Researcher: The target is a methyltransferase domain-containing protein from Carboxydocella: MAAVKSLLLLEPLFQREKVRRVLDYGAGTLRNTRYLLNRGYTVYITDLPAQLEKVAGQARTSGVKGILAVDELEDTSLCLDLVTCNFVFNIIEDEREKQRLLSNVWRNLRPGGLFLLDVAYRRPGSGRNTLTEEEIEARVIPAGFSRVAVICRGQTLTVLFRRVPLVATKMVS

The starting nanobody, numbered sequentially along its chain, is: QVQLQESGGGLVQPGGSLRLSCAASGTIVRDNNLGWYRQAPGKERELVASIITSGVMMYAESVEGRFTISRDNVKNTLYLQMNSLKPEDTAMYYCRDFTRNSWGQGTQVTVSS

Modelled complex:
Amino acid sequence: MAAVKSLLLLEPLFQREKVRRVLDYGAGTLRNTRYLLNRGYTVYITDLPAQLEKVAGQARTSGVKGILAVDELEDTSLCLDLVTCNFVFNIIEDEREKQRLLSNVWRNLRPGGLFLLDVAYRRPGSGRNTLTEEEIEARVIPAGFSRVAVICRGQTLTVLFRRVPLVATKMVS
Amino acid sequence: QVQLQESGGGLVQPGGSLRLSCAASGTIVRDNNLGWYRQAPGKERELVASIITSGVMMYAESVEGRFTISRDNVKNTLYLQMNSLKPEDTAMYYCRDFTRNSWGQGTQVTVSS
């Protein structure tokens, strides 16, 4: 599917960056997870609790390194090399949930780690649940990332980000 | 129409302090992701500090512990408190509203003995 294409296109970069430890954010039916495992990556997964219940047995049998709920990610620093988020960010309507996702990604990446984001691309007149590059960057860059690459293929927008060497502090009201 | 106006820059001695302000109109500071950038002569514009709507704040390592980003939602204003200033902090400082993709015109900070 589209997420597999972005992984194929960017795998040479992942090899140059010595990517080994990956979080599949929104693992779904484990399609991308299984691809990554077959390529020799160490893979963690997260998804909605109901989805994790459905796939946990299969994930363990396939060799997934960890199955983590959102609140567990809030309390971890996994020092991952890559987080992939394929067609999840554009369907989250709640801005606070988008910000939680970005904070979880940032905290669990190593400095300089990569964040791969696939979304349905919005053009004038496009349907719901699409985003423009500007809308993505407006949310991701201030959350501690810089853009590395943008790939537009049909109605899929892929943006690769890097965790920049910034220091985060918790909310002080 | 979004307008961002920086103020509070100036000439200061090393070790001194300045507080930059960014007054916003046509947008609401509480609802937006905001930040401060700086650009020294001959260098690329760099992100110095950001604050997102949840209140998470990010700082460049070169300013961490010395600079503090904050906002006043009543005055609709973004601030940058700059302490322990160094000559290397000399730059034009810009306010950015990421959500509206808008920039201020900048305020000059010069740290010189």

All structures and binding effects here are computed, not measured.

The first mutant changes the binder's valine 56 to isoleucine, in CDR2, where valine grazes target Thr169. Is that expected to enhance or reduce affinity?

Modeller: Expected to do neither, so the starting design remains the incumbent. Ile56 only brushes target Ser103, Thr169 and Lys170, probably too lightly to matter.

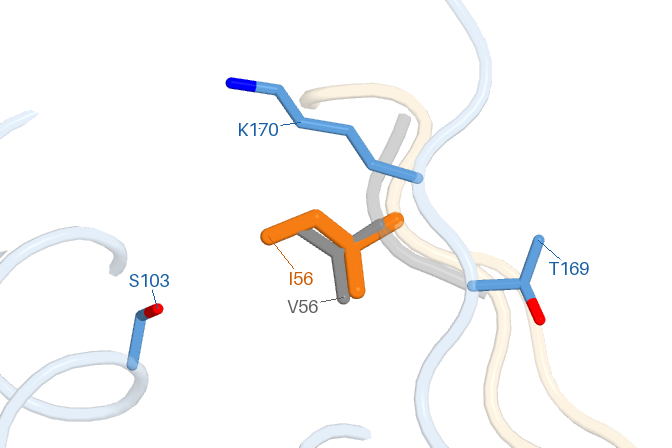
Valine 56 to isoleucine near Ser103, Thr169 and Lys170, with the old side chain gray, the new orange and target residues blue. Dashes in these pictures mark polar contacts in a single prediction; the description keeps to bonds found in a majority of the models.

Researcher: Met58 in CDR2 lies against target Trp106, Ala143, Leu166 and Ala168. Is the predicted binding worse after methionine 58 to tryptophan?

Modeller: Yes, far worse, and no reliable complex emerges. The rigid double ring probably cannot fit where flexible methionine does.

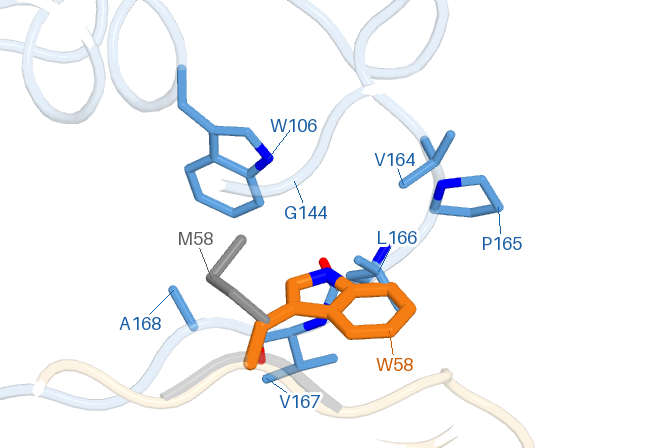
Methionine 58 to tryptophan, overlaid on the earlier pose, near target Trp106 and Leu166.

Researcher: Ser54 in CDR2 has a backbone hydrogen bond to target Gln99. Is serine 54 to asparagine predicted to bind better?

Modeller: Yes, and it becomes the incumbent. Asn54 rests against Gln99 without that bond, while binder Ile52 reaches target Ala143 and binder Val56 meets target Lys170. The loop may settle more snugly.

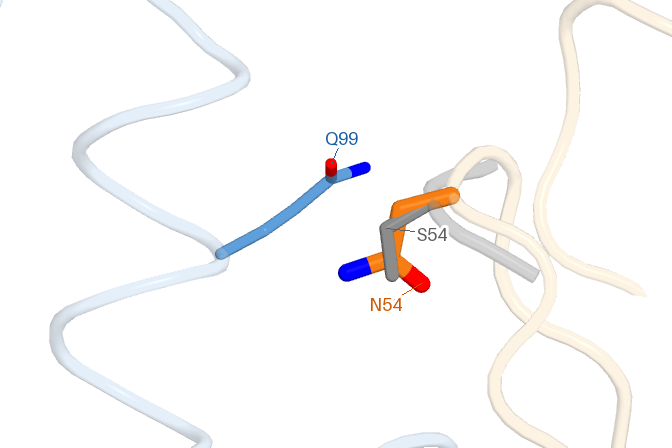
Serine 54 to asparagine beside target Gln99.

Researcher: Neighbouring Thr53 hydrogen-bonds to target Gln99. Would threonine 53 to proline give a stronger or weaker predicted binder?

Modeller: Much weaker. Pro53 makes no lasting contact, and the binder's Ile52 and Asn54 lose target Ala143 and Gln99 respectively. Proline's constrained backbone likely distorts the loop.

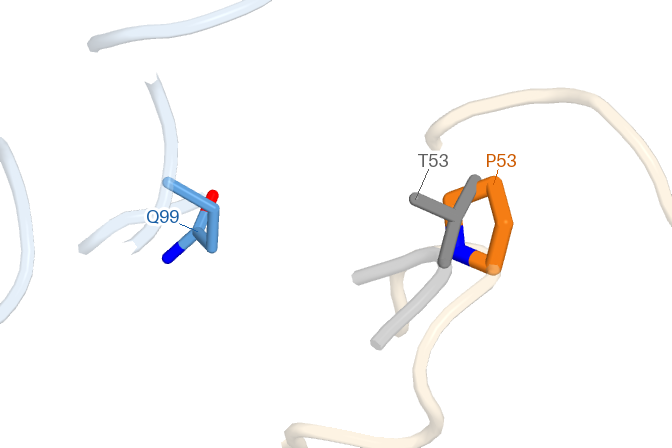
Threonine 53 to proline beside target Gln99.

Researcher: Gly55 in CDR2 skims target Thr169, Lys170 and Met171. Is glycine 55 to aspartate expected to raise or lower affinity?

Modeller: Neither is expected, so glycine stays. Asp55 only skims target Lys170, Met171 and Ser173. Binder Thr53 trades its hydrogen bond for packing against target Glu95, Arg96 and Gln99, and binder Asn54 loses Gln99; these shifts may cancel.

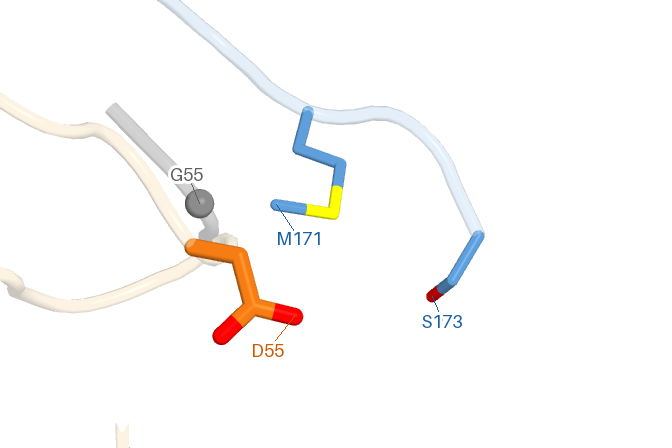
Glycine 55 to aspartate near target Met171 and Ser173.

Researcher: Tyr59 in CDR2 pairs backbone to backbone with target Val167. Is modelled binding worse after tyrosine 59 to isoleucine?

Modeller: No, it is better, and this is the new incumbent. The pairing persists, while binder Ile51 gains target Met171 and binder Glu61 gains target Leu166. Beta-branched isoleucine favors extended backbones, which may suit pairing with this target strand.

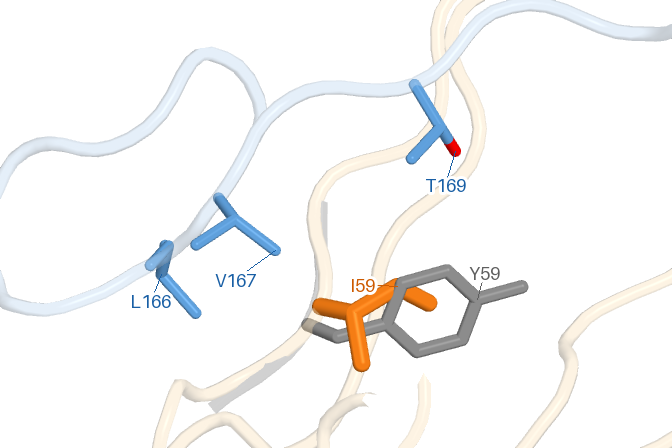
Tyrosine 59 to isoleucine by target Leu166, Val167 and Thr169.

Researcher: Phe98 in CDR3 covers target Ala138, Ile141 and Pro142. Is phenylalanine 98 to isoleucine predicted to be the better binder?

Modeller: No, far worse, with no trustworthy docking. This nonpolar helical patch seems to need the broad phenyl ring.

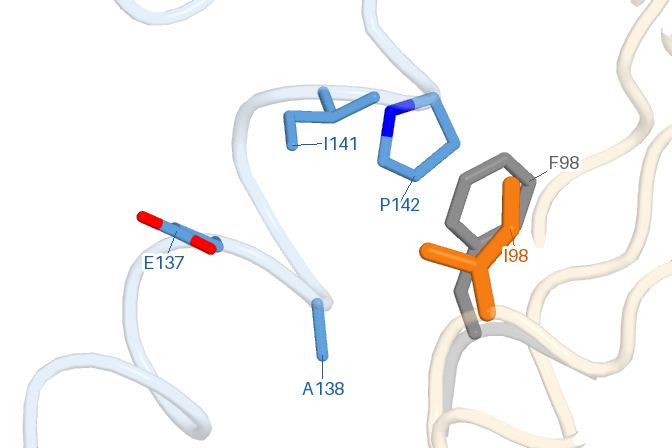
Phenylalanine 98 to isoleucine by target Ala138, Ile141 and Pro142.

Researcher: Back to Met58, among target Trp106, Ala143, Leu166 and Ala168. Would you predict stronger or weaker binding with methionine 58 to phenylalanine?

Modeller: Much weaker. Phe58 keeps those neighbours and adds target Gly144, but binder Ile52 loses target Gln99 and Ala143. As with tryptophan, a stiff ring seems to fit poorly, perhaps displacing the loop.

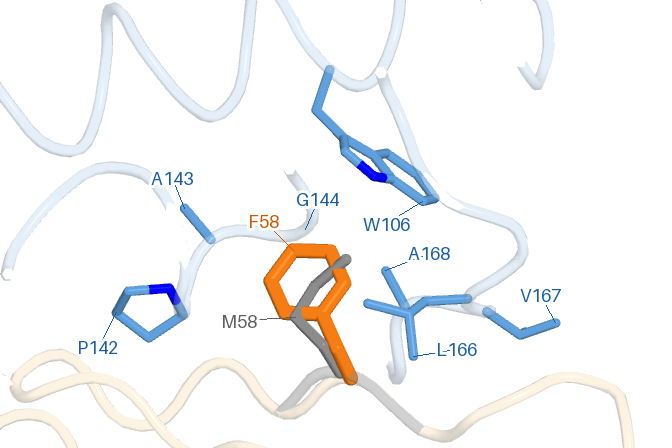
Methionine 58 to phenylalanine among target Trp106, Gly144 and Leu166.

Researcher: Next come glycine 55 to tryptophan, valine 56 to threonine and phenylalanine 98 to tyrosine. Gly55 now pairs with target Met171's backbone, Val56 touches target Lys170, and Phe98 covers the Pro142 patch. Is the expected effect enhancing or reducing?

Modeller: Strongly reducing, with no dependable pose. Bulk at 55 or a hydroxyl on the nonpolar patch could be responsible, but the mutations cannot be separated.

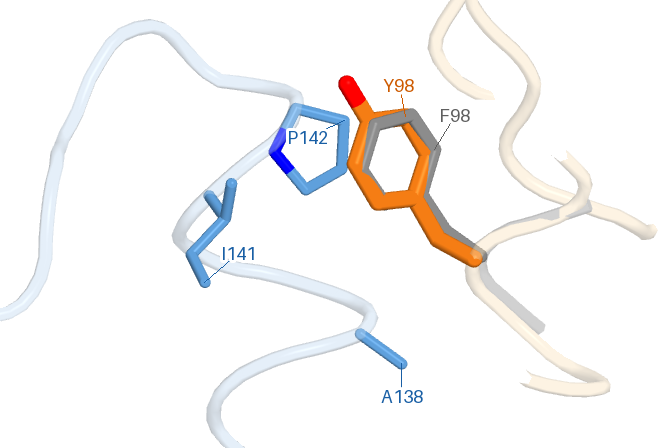
Phenylalanine 98 to tyrosine by target Ala138, Ile141 and Pro142.

Researcher: Ile52 in CDR2 touches target Gln99, Pro142 and Ala143. Is predicted binding worse after isoleucine 52 to arginine?

Modeller: No, about the same, so the incumbent stands. Arg52 keeps Pro142 and Ala143 and hydrogen-bonds to target Gln99 and Ser103, while binder Asn101 bonds to target Glu134. The cost of shedding water may offset these gains.

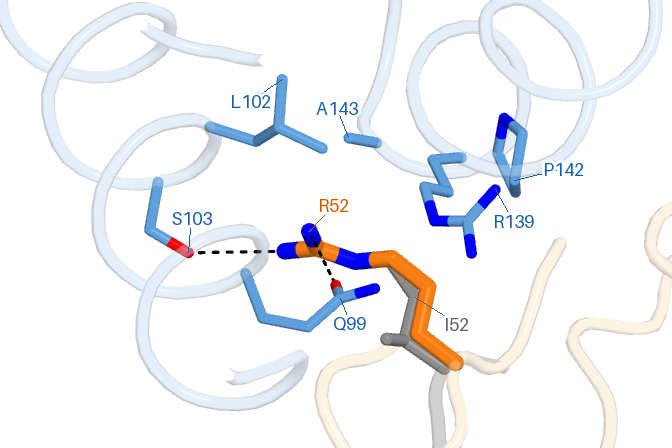
Isoleucine 52 to arginine among target Gln99, Ser103 and Pro142.

Researcher: Ile51 in CDR2 leans on target Met171. Is isoleucine 51 to proline predicted to bind better?

Modeller: No, far worse. Pro51 retains Met171 and some framework contacts appear, but binder Asn33 loses target Ala138 and Pro142, and binder Ile52 loses target Gln99. Lacking a backbone NH, proline probably disrupts the binder's strand.

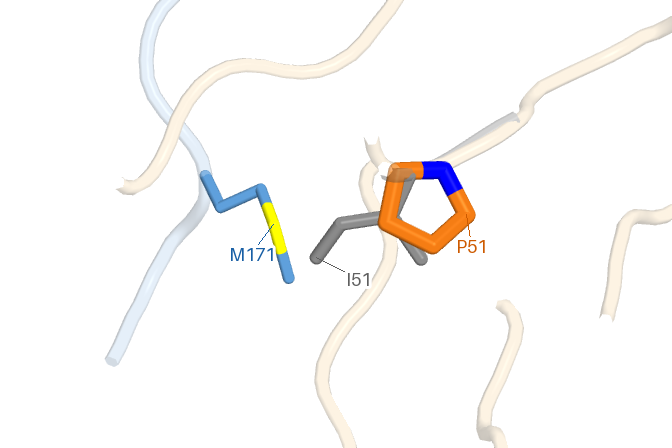
Isoleucine 51 to proline beside target Met171.

Researcher: Now asparagine 33 to threonine, isoleucine 52 to valine and glycine 55 to aspartate. Asn33, in CDR1, bonds to target Ala138's backbone and touches Pro142; Ile52 meets target Gln99, Pro142 and Ala143; Gly55 pairs with target Met171. Stronger or weaker, by prediction?

Modeller: Much weaker. Val52 and Asp55 keep those contacts, but Thr33 loses the Ala138 bond, and the binder's Thr53 and Asn54 loosen their hold on Gln99. The losses may add up, though no single mutation can be blamed.

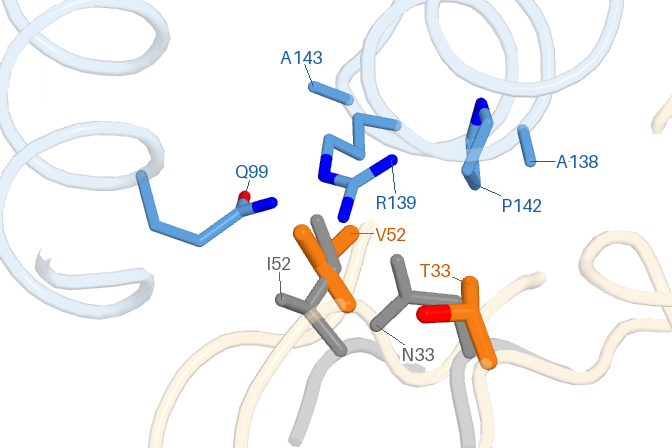
Isoleucine 52 to valine and asparagine 33 to threonine near target Gln99, Ala138 and Pro142.

Researcher: Take asparagine 33 to proline, isoleucine 52 to arginine and threonine 53 to tyrosine. Asn33 and Ile52 start with those same contacts, and Thr53 bonds to target Gln99. Is the set expected to enhance or reduce affinity?

Modeller: Expected to enhance it, and all three enter the incumbent. Pro33 sits against target Ala138, Arg52 hydrogen-bonds to target Gln99 and Ser103, and Tyr53 spreads over target Glu95, Ala138 and Arg139. Binder Leu47 gains target Ile141 and Leu166, though contacts with target Met171 and Trp106 go. Arginine alone makes little difference, so the gain presumably needs one or both companions.

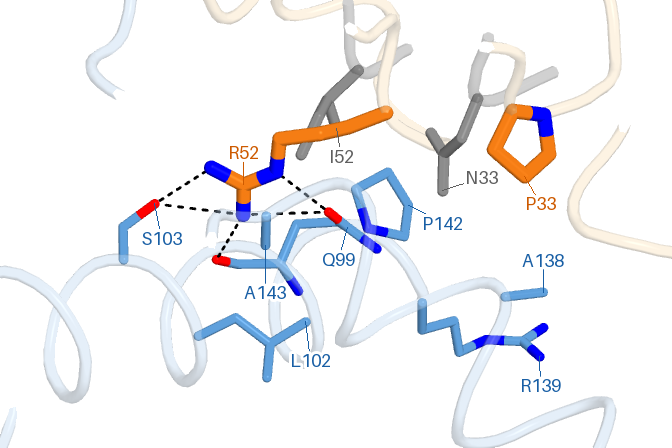
Isoleucine 52 to arginine and asparagine 33 to proline near target Gln99, Ser103 and Ala138.

Researcher: Arg52 now bonds to target Gln99 and Ser103 and lies over Pro142 and Ala143. Is modelled binding worse after arginine 52 to leucine?

Modeller: Yes, worse. Leu52 keeps the nonpolar contacts but cannot form those bonds, and binder Tyr53 loses target Glu95. Arginine's polar tip appears to matter in this background.

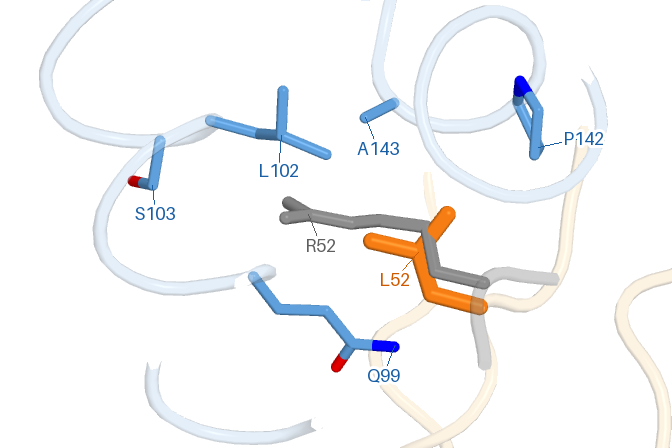
Arginine 52 to leucine among target Gln99, Ser103 and Pro142.

Researcher: Consider arginine 52 to glutamine, tyrosine 53 to valine and methionine 57 to glutamine. Arg52 has those same partners, Tyr53 covers target Glu95, Ala138 and Arg139, and Met57 pairs with target Thr169's backbone. Is this mutant predicted to be better?

Modeller: No, far worse. Gln57 keeps the pairing, but Gln52 lacks arginine's hydrogen bonds, Val53 hardly reaches target Gln99, and binder Pro33 leaves target Ala138. Shorter side chains at 52 and 53 are plausible causes, though neither is isolated.

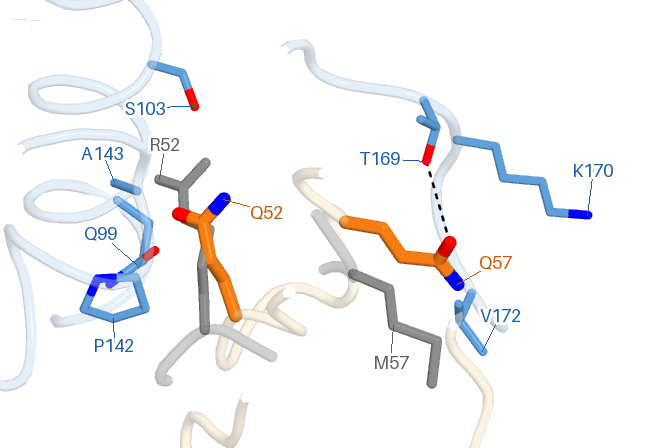
Arginine 52 to glutamine and methionine 57 to glutamine near target Gln99, Ser103 and Thr169.

Researcher: Ile59 pairs with target Val167 and touches Thr169. Would reverting isoleucine 59 to tyrosine strengthen or weaken predicted binding?

Modeller: Weaken it. Tyr59 makes the same contacts, so they offer no explanation, but the result again fits isoleucine's strand preference.

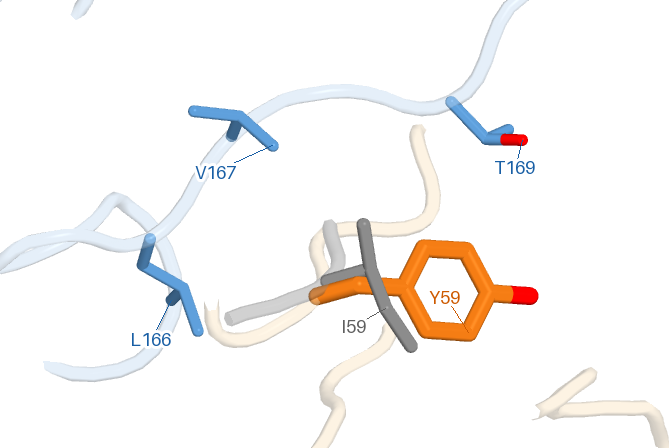
Isoleucine 59 to tyrosine by target Leu166, Val167 and Thr169.

Researcher: Ser50 in CDR2 nestles against target Pro142 and hydrogen-bonds to its backbone. Is serine 50 to tyrosine expected to enhance or reduce affinity?

Modeller: Expected to reduce it sharply, leaving no credible complex. There is probably no room for a ring so near the target's backbone.

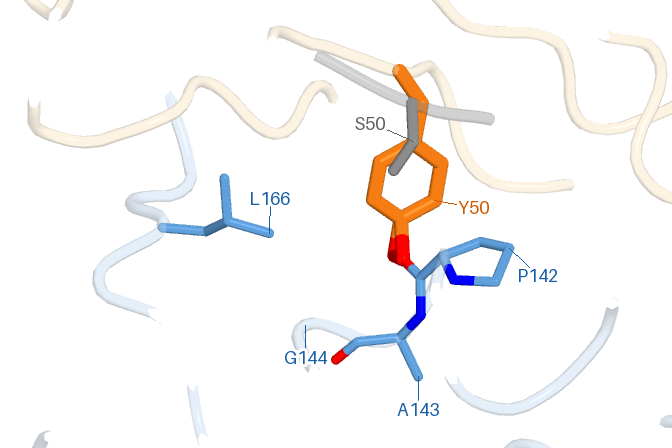
Serine 50 to tyrosine by target Pro142, Ala143 and Gly144.

Researcher: Tyr53 covers target Glu95, Ala138 and Arg139. Is predicted binding worse after tyrosine 53 to leucine?

Modeller: No, about the same, and tyrosine stays. Leu53 still meets Glu95 and Arg139, suggesting that nonpolar bulk matters more than the ring or hydroxyl.

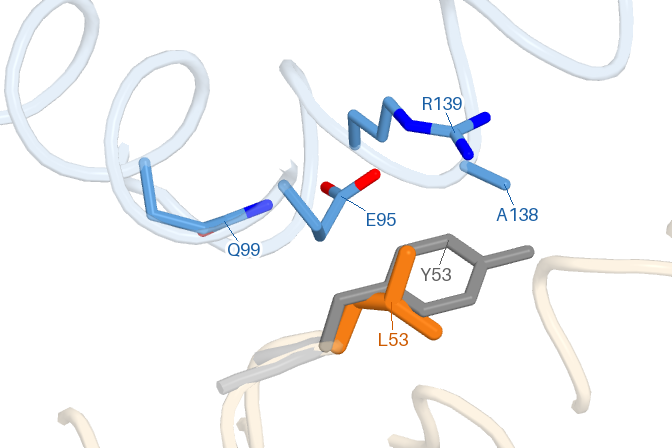
Tyrosine 53 to leucine among target Glu95, Ala138 and Arg139.

Researcher: Which design comes out best?

Modeller: The incumbent with Pro33, Arg52, Tyr53, Asn54 and Ile59, predicted to bind far better than the start, with a confidently modelled interface: QVQLQESGGGLVQPGGSLRLSCAASGTIVRDNPLGWYRQAPGKERELVASIRYNGVMMIAESVEGRFTISRDNVKNTLYLQMNSLKPEDTAMYYCRDFTRNSWGQGTQVTVSS

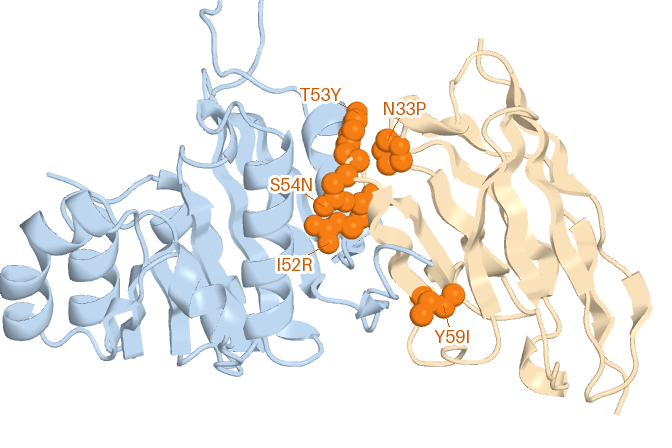
The final complex, with the target pale blue, the binder pale orange and the changed side chains as orange spheres.

Researcher: What does this target want from a binder?

Modeller: The predictions favor covering the target's helical patch at Ala138, Ile141 and Pro142 with the binder's Phe98 and a small, hydrogen-bonding Ser50. With Pro33 present, they favor arginine at 52, reaching target Gln99 and Ser103, and tyrosine or leucine at 53, with asparagine at 54.

Along the target's Pro165 to Thr169 stretch, they favor backbone pairing through binder positions 57, 59 and 61, with flexible methionine at 58 and isoleucine at 59. They disfavor aromatic rings at 50 and 58, proline at 51 or 53, and isoleucine in place of the ring at 98.